User: My target is a DUF2294 family protein from Thermoleophilia. Where does my minibinder sit on it?

Target: MTRELERIQGGELLAAISNAMVRLRKEHAGKGPTEAKTYWAGDDMLIVLMGGGYTAAEETLYQEGRGDTVRHSRQAFQDVLEGRMREIIGDMTRREVVAFMSASHQSPDLALEVFVLAPTESDSPTTARDQTSPEG

Starting binder: DDDKEAFELEFEKNGLFFRIKLLKAKKKTLKVLAGDDGDDDEAKKKVKKKILKAAKALFKVIADFFKEQGDEDAVKFVEKAFDKFKKELEKQ

Predicted structure:
Amino acid sequence: MTRELERIQGGELLAAISNAMVRLRKEHAGKGPTEAKTYWAGDDMLIVLMGGGYTAAEETLYQEGRGDTVRHSRQAFQDVLEGRMREIIGDMTRREVVAFMSASHQSPDLALEVFVLAPTESDSPTTARDQTSPEG
Amino acid sequence: DDDKEAFELEFEKNGLFFRIKLLKAKKKTLKVLAGDDGDDDEAKKKVKKKILKAAKALFKVIADFFKEQGDEDAVKFVEKAFDKFKKELEKQ
């Protein structure tokens, strides 16, 4: 089990997170983004970029100047789903989420979900960027 | 006493809506980070440093987004928003 989690941390981990986030939104909001990709930013941040997220109804509301209604609705869903999203991130990374950030843009239709993770207990300085020394 | 409420910062600029929500670190996480003495203040500093580093990277991405569009006013706005976030984070 632990070895599988370590194997998931690479590109497979990121893809699994993207798929989980898309599935979660689709199951609860009825429609999910058509594209999603997850990235590490440094050691402590995961970024989930999603596109094609607006439904036809949301597009109409934006076109009619009612974008605030869409934003409020998405904030409400974000609040309901954030706990589950943090649970997914926590389970897959084995780290606690300590900050959540989001950004959205109308054209192109893009959304970011950002999860800042607590440092690990040791937070070893021997990550790939600095050095690699085997430690016992 | 101790756990501060979640802090939230929002802004909208040129069709970009941005929101940061700071979550309270759990006591178990703080104890792990504090080490043998269990000093919560040092653990909170470690968490704040990581949040600040991550937020700095994200705000840079947003600023670069506007810079690629040649929108210097939006770049300055994003930098000002980051300064506001940094000040609020230090209050936590």
């Amino acid at each position: 089990m632990t070895r599988e989690l370590e194997r998931i941390q690479g590109g497979e981990l990121l893809a699994a997170i993207s798929n989980a986030m898309v599935r979660l939104r689709k199951e609860h909001a009825g429609k999910g983004p058509t594209e999603a990709k997850t990235y590490w930013a440094g050691d402590d941040m995961l970024i989930v970029l999603m596109g094609g997220g607006y439904t036809a109804a949301e597009e109409t509301l934006y076109q009619e100047g009612r974008g605030d209604t869409v934003r409020h609705s998405r904030q409400a869903f974000q609040d309901v789903l954030e706990g589950r999203m943090r649970e997914i991130i926590g389970d897959m990374t084995r780290r606690e989420v300590v900050a959540f950030m989001s950004a959205s843009h109308q054209s192109p239709d893009l959304a970011l979900e950002v999860f800042v993770l607590a440092p690990t207990e040791s937070d070893s300085p021997t990550t790939a960027r600095d050095q690699t020394s085997p430690e016992g | 006493d101790d756990d501060k409420e979640a802090f939230e910062l929002e802004f909208e600029k040129n069709g970009l809506f941005f929101r940061i929500k700071l979550l309270k670190a759990k006591k178990k996480t703080l104890k792990v980070l504090a080490g043998d003495d269990g000093d919560d203040d040092e653990a909170k500093k470690k968490v704040k440093k990581k949040i600040l580093k991550a937020a700095k990277a994200l705000f840079k991405v947003i600023a670069d987004f506007f810079k690629e569009q040649g929108d210097e006013d939006a770049v300055k706005f994003v930098e000002k928003a980051f300064d506001k976030f940094k000040k609020e984070l230090e209050k936590q």

Model: Its second strand pairs with an exposed target strand, from V98 to S104. On one side lie the target's charged helical residues R71, D79, E82 and R86. On the other, the binder's second helix covers a hydrophobic patch around target M45 and M101. Every structure and binding outcome here is computed, not measured.

User: Should I expect G15L+L16I to boost binding?

Model: No, expect a decline. Binder G15 sits in a loop, and L16 rests against target H105. The mutant cannot be placed reliably; perhaps the loop needs glycine's flexibility.

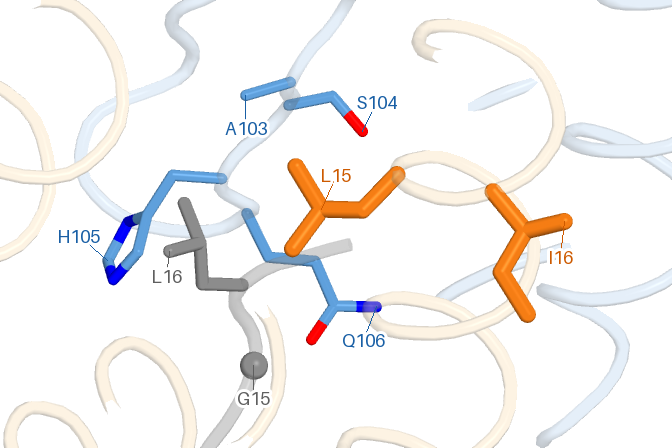
G15L+L16I near target H105 and Q106, with old side chains gray, new ones orange and target residues blue. In every panel, a dashed line is a polar contact in that particular model; the text counts only contacts that most of the models share.

User: Tell me plainly whether R19L+I20H+K21F+F65T helps or harms predicted binding.

Model: It harms predicted binding greatly, and no dependable pose emerges. The edits remove the strand charges that pair with target D79 and E82, and put polar groups where the binder meets target M101 and H105. Either could contribute.

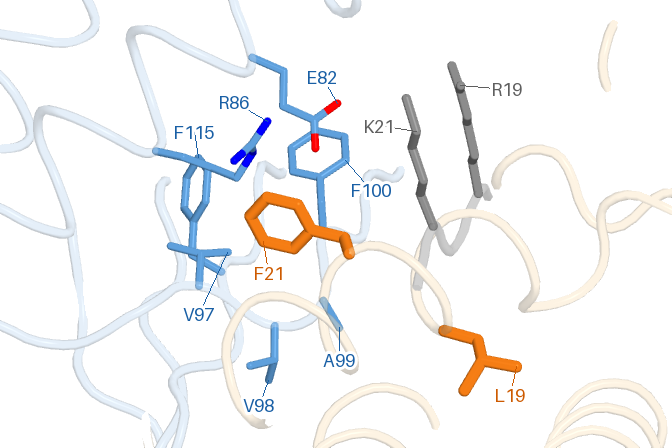
R19L+K21F near target E82, R86 and F100.

User: Does G15L+L22Y make the modelled association less stable?

Model: Yes, it is predicted to be less stable. Binder L22 only grazes target V98 and A99, and the mutant's placement is uncertain. G15L is again a suspect, though never isolated.

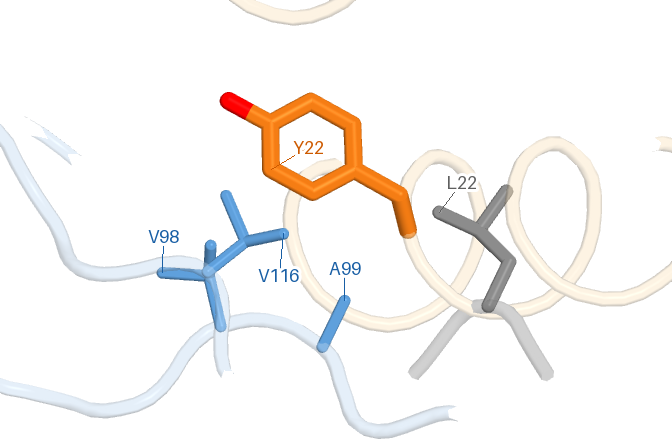
L22Y near target V98, A99 and V116.

User: Describe the change in predicted affinity from G15L+L16Q+T29R+K50F.

Model: Predicted affinity falls, with no trustworthy pose. Besides repeating G15L, this mutant replaces binder L16 against target H105, T29, which hydrogen-bonds to target E96, and K50, which forms a salt bridge with target D44.

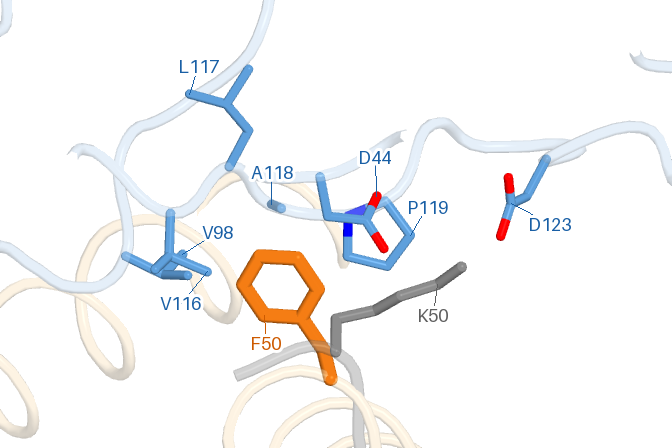
K50F near target D44 and P119.

User: What happens to binding in the L16K+L22N+V32T+K50E mutant?

Model: It likely goes down sharply. The new contacts are uncertain, but hydrophobic side chains turn polar, and K50E would put an acid beside target D44, plausibly turning attraction into repulsion.

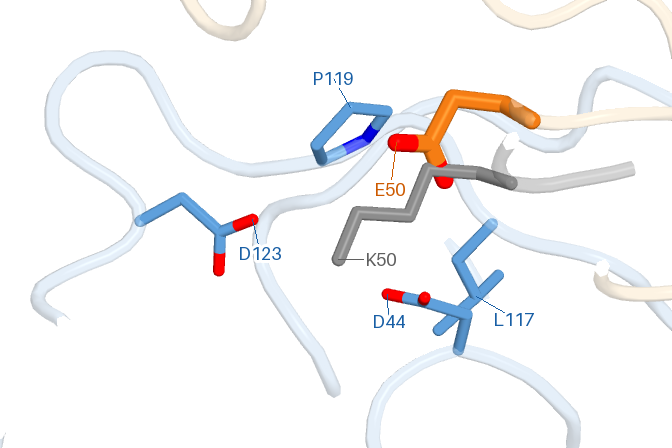
K50E near target D44, P119 and D123.

User: Should I expect R19K+L58F to boost binding?

Model: Yes, a large boost is likely, making this the best design so far. Binder K19 keeps arginine's salt bridge to target D79 and adds E82. On the second helix, L58 meets only target M101, whereas F58 also reaches S102, A103, L112 and V114. Fuller packing and better charge pairing may both contribute.

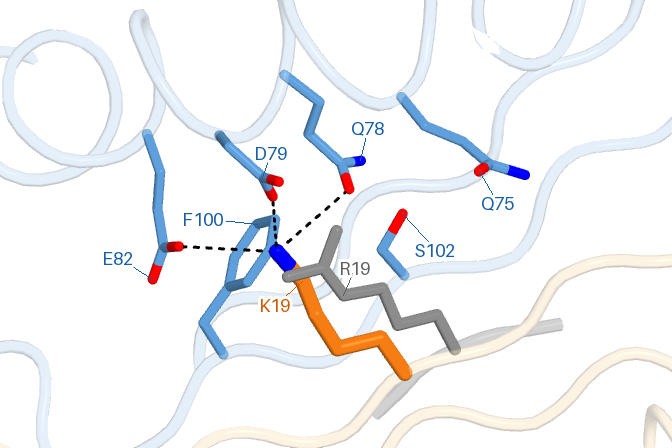
R19K near target D79, E82 and S102.

User: Plainly, does K21F+F65L help or harm that design?

Model: It harms predicted binding badly. Binder position 21 loses its salt bridge to target E82 and its backbone hydrogen bond to F100. Binder L65 gains contact with target L110, apparently too little compensation.

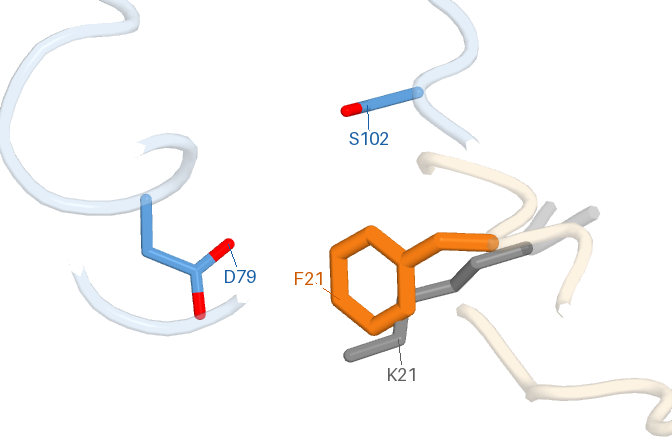
K21F near target D79 and S102.

User: Does F17V+L22V make the modelled association less stable?

Model: No, it is predicted to be more stable, and this becomes the best design so far. Binder V17 keeps phenylalanine's contact with target Q75 and backbone bond to S104, and adds packing against R71. Position 22 stays peripheral, so the smaller, strand-favoring residue at 17 seems the likelier cause.

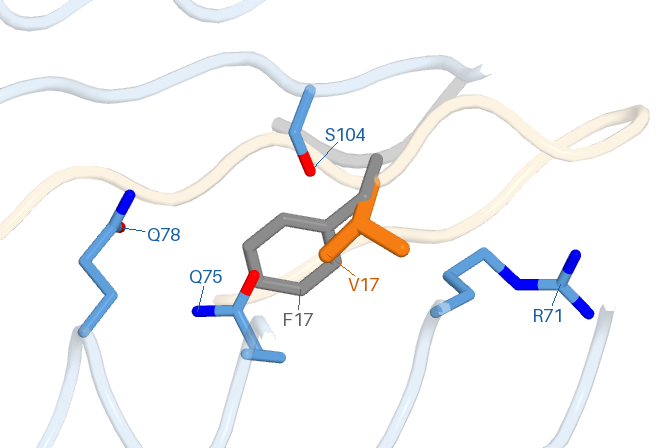
F17V near target R71, Q75 and S104.

User: Describe how predicted affinity changes with D1W+A54M.

Model: Predicted affinity falls. Binder position 1 makes no lasting contact either way, and M54 meets target M45 and V116 just as alanine does. Elsewhere, binder D3 loses its salt bridge to target R86, and binder F65 leaves target P108, so the cost may be indirect.

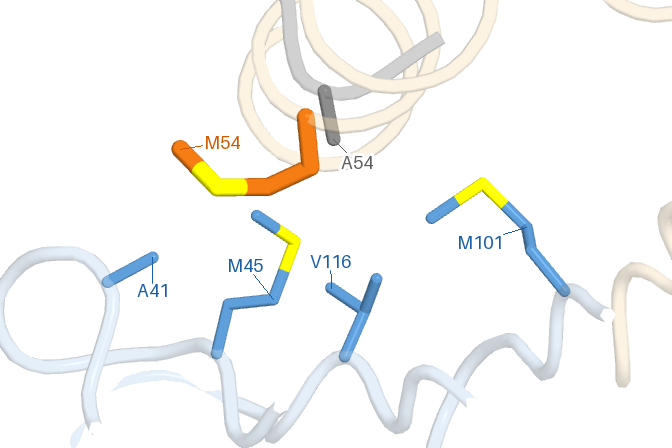
A54M near target M45, M101 and V116.

User: What happens to binding with V17L+L33I?

Model: It likely stays put, and neither edit is kept. Binder L17 trades target Q75 for H72 while retaining R71 and the backbone bond to S104. On the first helix, I33 rests on target P119 as leucine does.

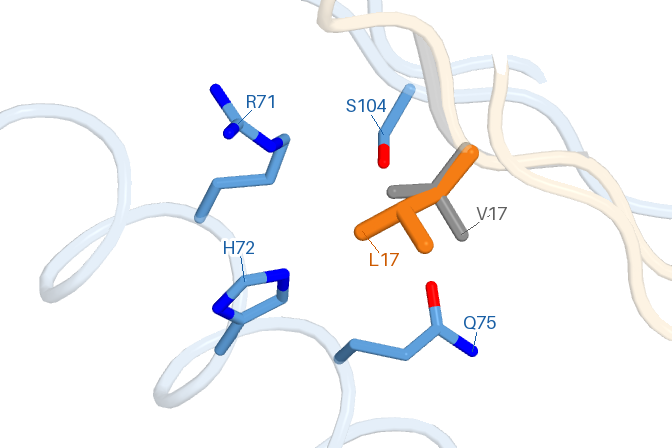
V17L near target R71, H72 and Q75.

User: Should I expect D1E+K21R to boost binding?

Model: No, expect no change, so the best design so far stands. Binder R21 preserves lysine's salt bridge to target E82 and backbone bond to F100, suggesting either positive residue serves. Position 1 remains unengaged.

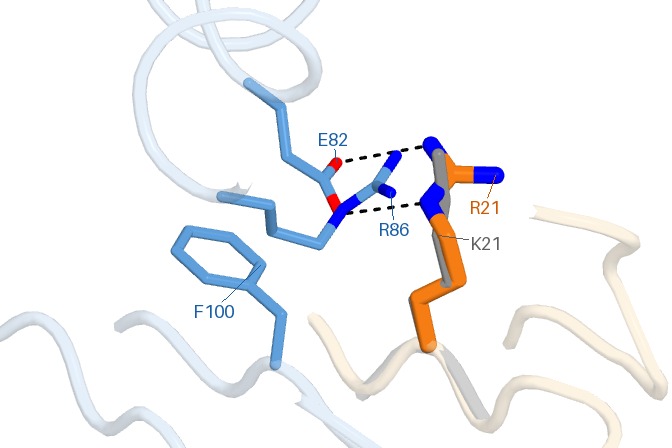
K21R near target E82, R86 and F100.

User: Tell me plainly whether F18Y+K50D+A54I+F65M helps or harms.

Model: It harms predicted binding severely. Binder D50 faces target D44 with a like charge instead of a salt bridge. Binder F65, which in the best design so far touches target H105, P108 and L110, gives way to a disengaged methionine. Binder Y18 still meets target A103, while I54 touches more of the target but may crowd it.

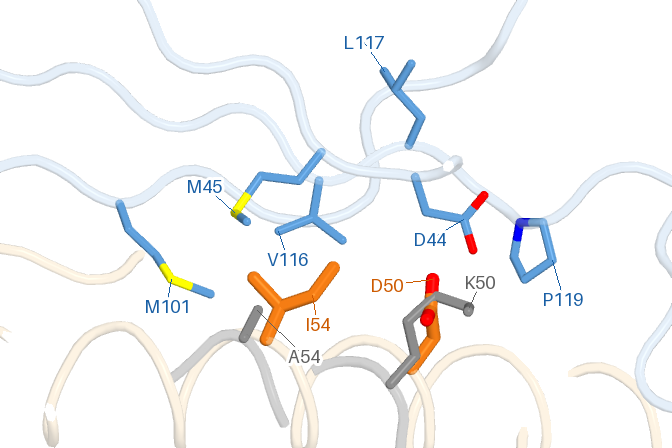
K50D+A54I near target D44, M45 and V116.

User: Does D3E+G15P+K19N+K21E make the modelled association less stable?

Model: Yes, far less stable in the prediction. The binder shifts, losing backbone bonds to target V98, F100 and S102, along with the salt bridges from its positions 3, 19 and 21. Binder E21 now lies near target D79 and E82, which probably repel it.

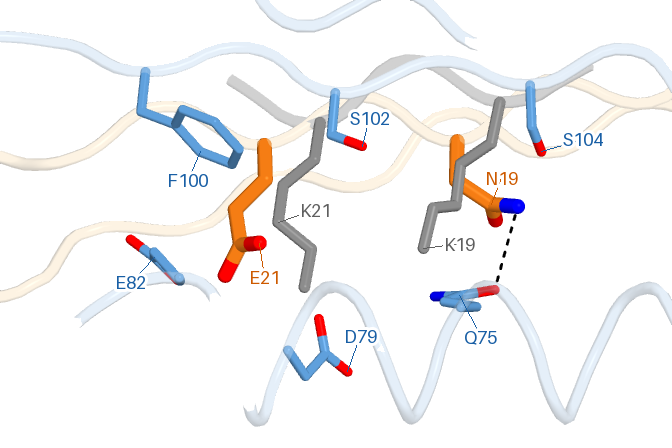
K19N+K21E near target Q75, D79 and E82.

User: Describe the effect of G15A+K21Y+L23K+K24Y on predicted affinity.

Model: Predicted affinity falls steeply, and the binder moves. Its Y21 leans on target F100 but lacks lysine's backbone bond and salt bridge. Binder K23 gives up leucine's packing on target R86, V97 and V98, plus the backbone bond to V98. This end of the strand seems to peel away.

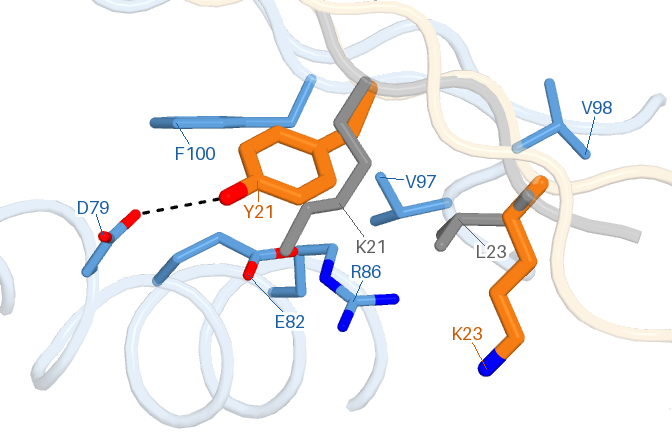
K21Y+L23K near target E82, R86, V98 and F100.

User: What happens to binding in the D3L+E10D+K19R+F65M mutant?

Model: It likely goes down. Binder L3 touches target R86 without aspartate's salt bridge, and R19 pairs with target D79 but not E82. Binder M65 loses phenylalanine's packing. Shortening binder E10 removes a like charge near target D79, apparently without offsetting those losses.

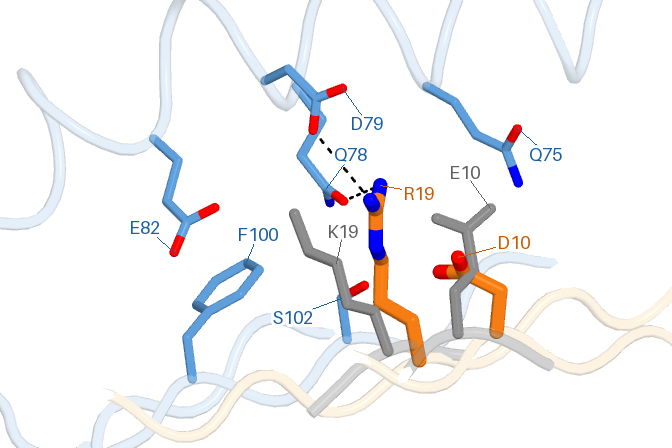
E10D+K19R near target D79, E82 and S102.

User: Should I expect D1S+F18I+L23F+A57I to boost binding?

Model: Yes, a boost is likely, and these edits are kept. Binder F23 trades target V97 for A99 while holding R86 and V98. Binder I57 settles against target M45, which alanine only brushes, and S1 reaches target E87. These gains seem to outweigh binder I18's looser contact with target A103 and binder K19's loss of target E82 and F100, though no edit is isolated.

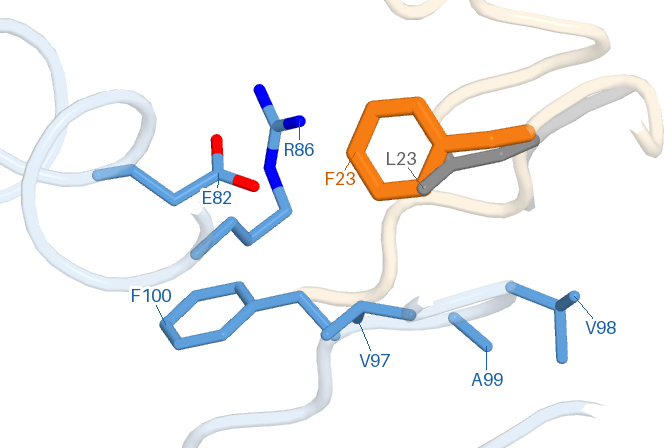
L23F near target R86, V98 and A99.

User: Which design is best overall?

Model: The one carrying D1S+F17V+F18I+R19K+L22V+L23F+A57I+L58F, predicted to bind far better than the start.

Final binder: SDDKEAFELEFEKNGLVIKIKVFKAKKKTLKVLAGDDGDDDEAKKKVKKKILKAAKIFFKVIADFFKEQGDEDAVKFVEKAFDKFKKELEKQ

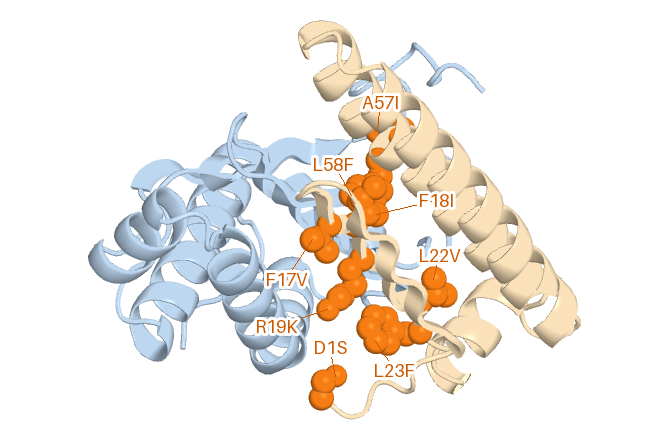
The final complex, with the target pale blue, the binder pale orange and side chains that differ from the start as orange spheres.

User: What does this target want from a binder?

Model: The predictions favor a strand whose positions 17, 19, 21 and 23 form backbone bonds with target S104, S102, F100 and V98. Valine or leucine suits 17, and leucine or phenylalanine suits 23. Between them, lysine at 19 and lysine or arginine at 21 complement target D79 and E82.

On the binder's second helix, they favor lysine at 50 beside target D44, a small residue at 54, isoleucine at 57 against target M45, and phenylalanine at 58 over target M101, L112 and V114. Phenylalanine at 65 covers target P108 and L110.

Since every mutant combines edits, these preferences are inferences. In the binder, the predictions argue against acids at 21 or 50, aromatics at 21, lysine at 23, bulk at 54, and replacing G15 or F65.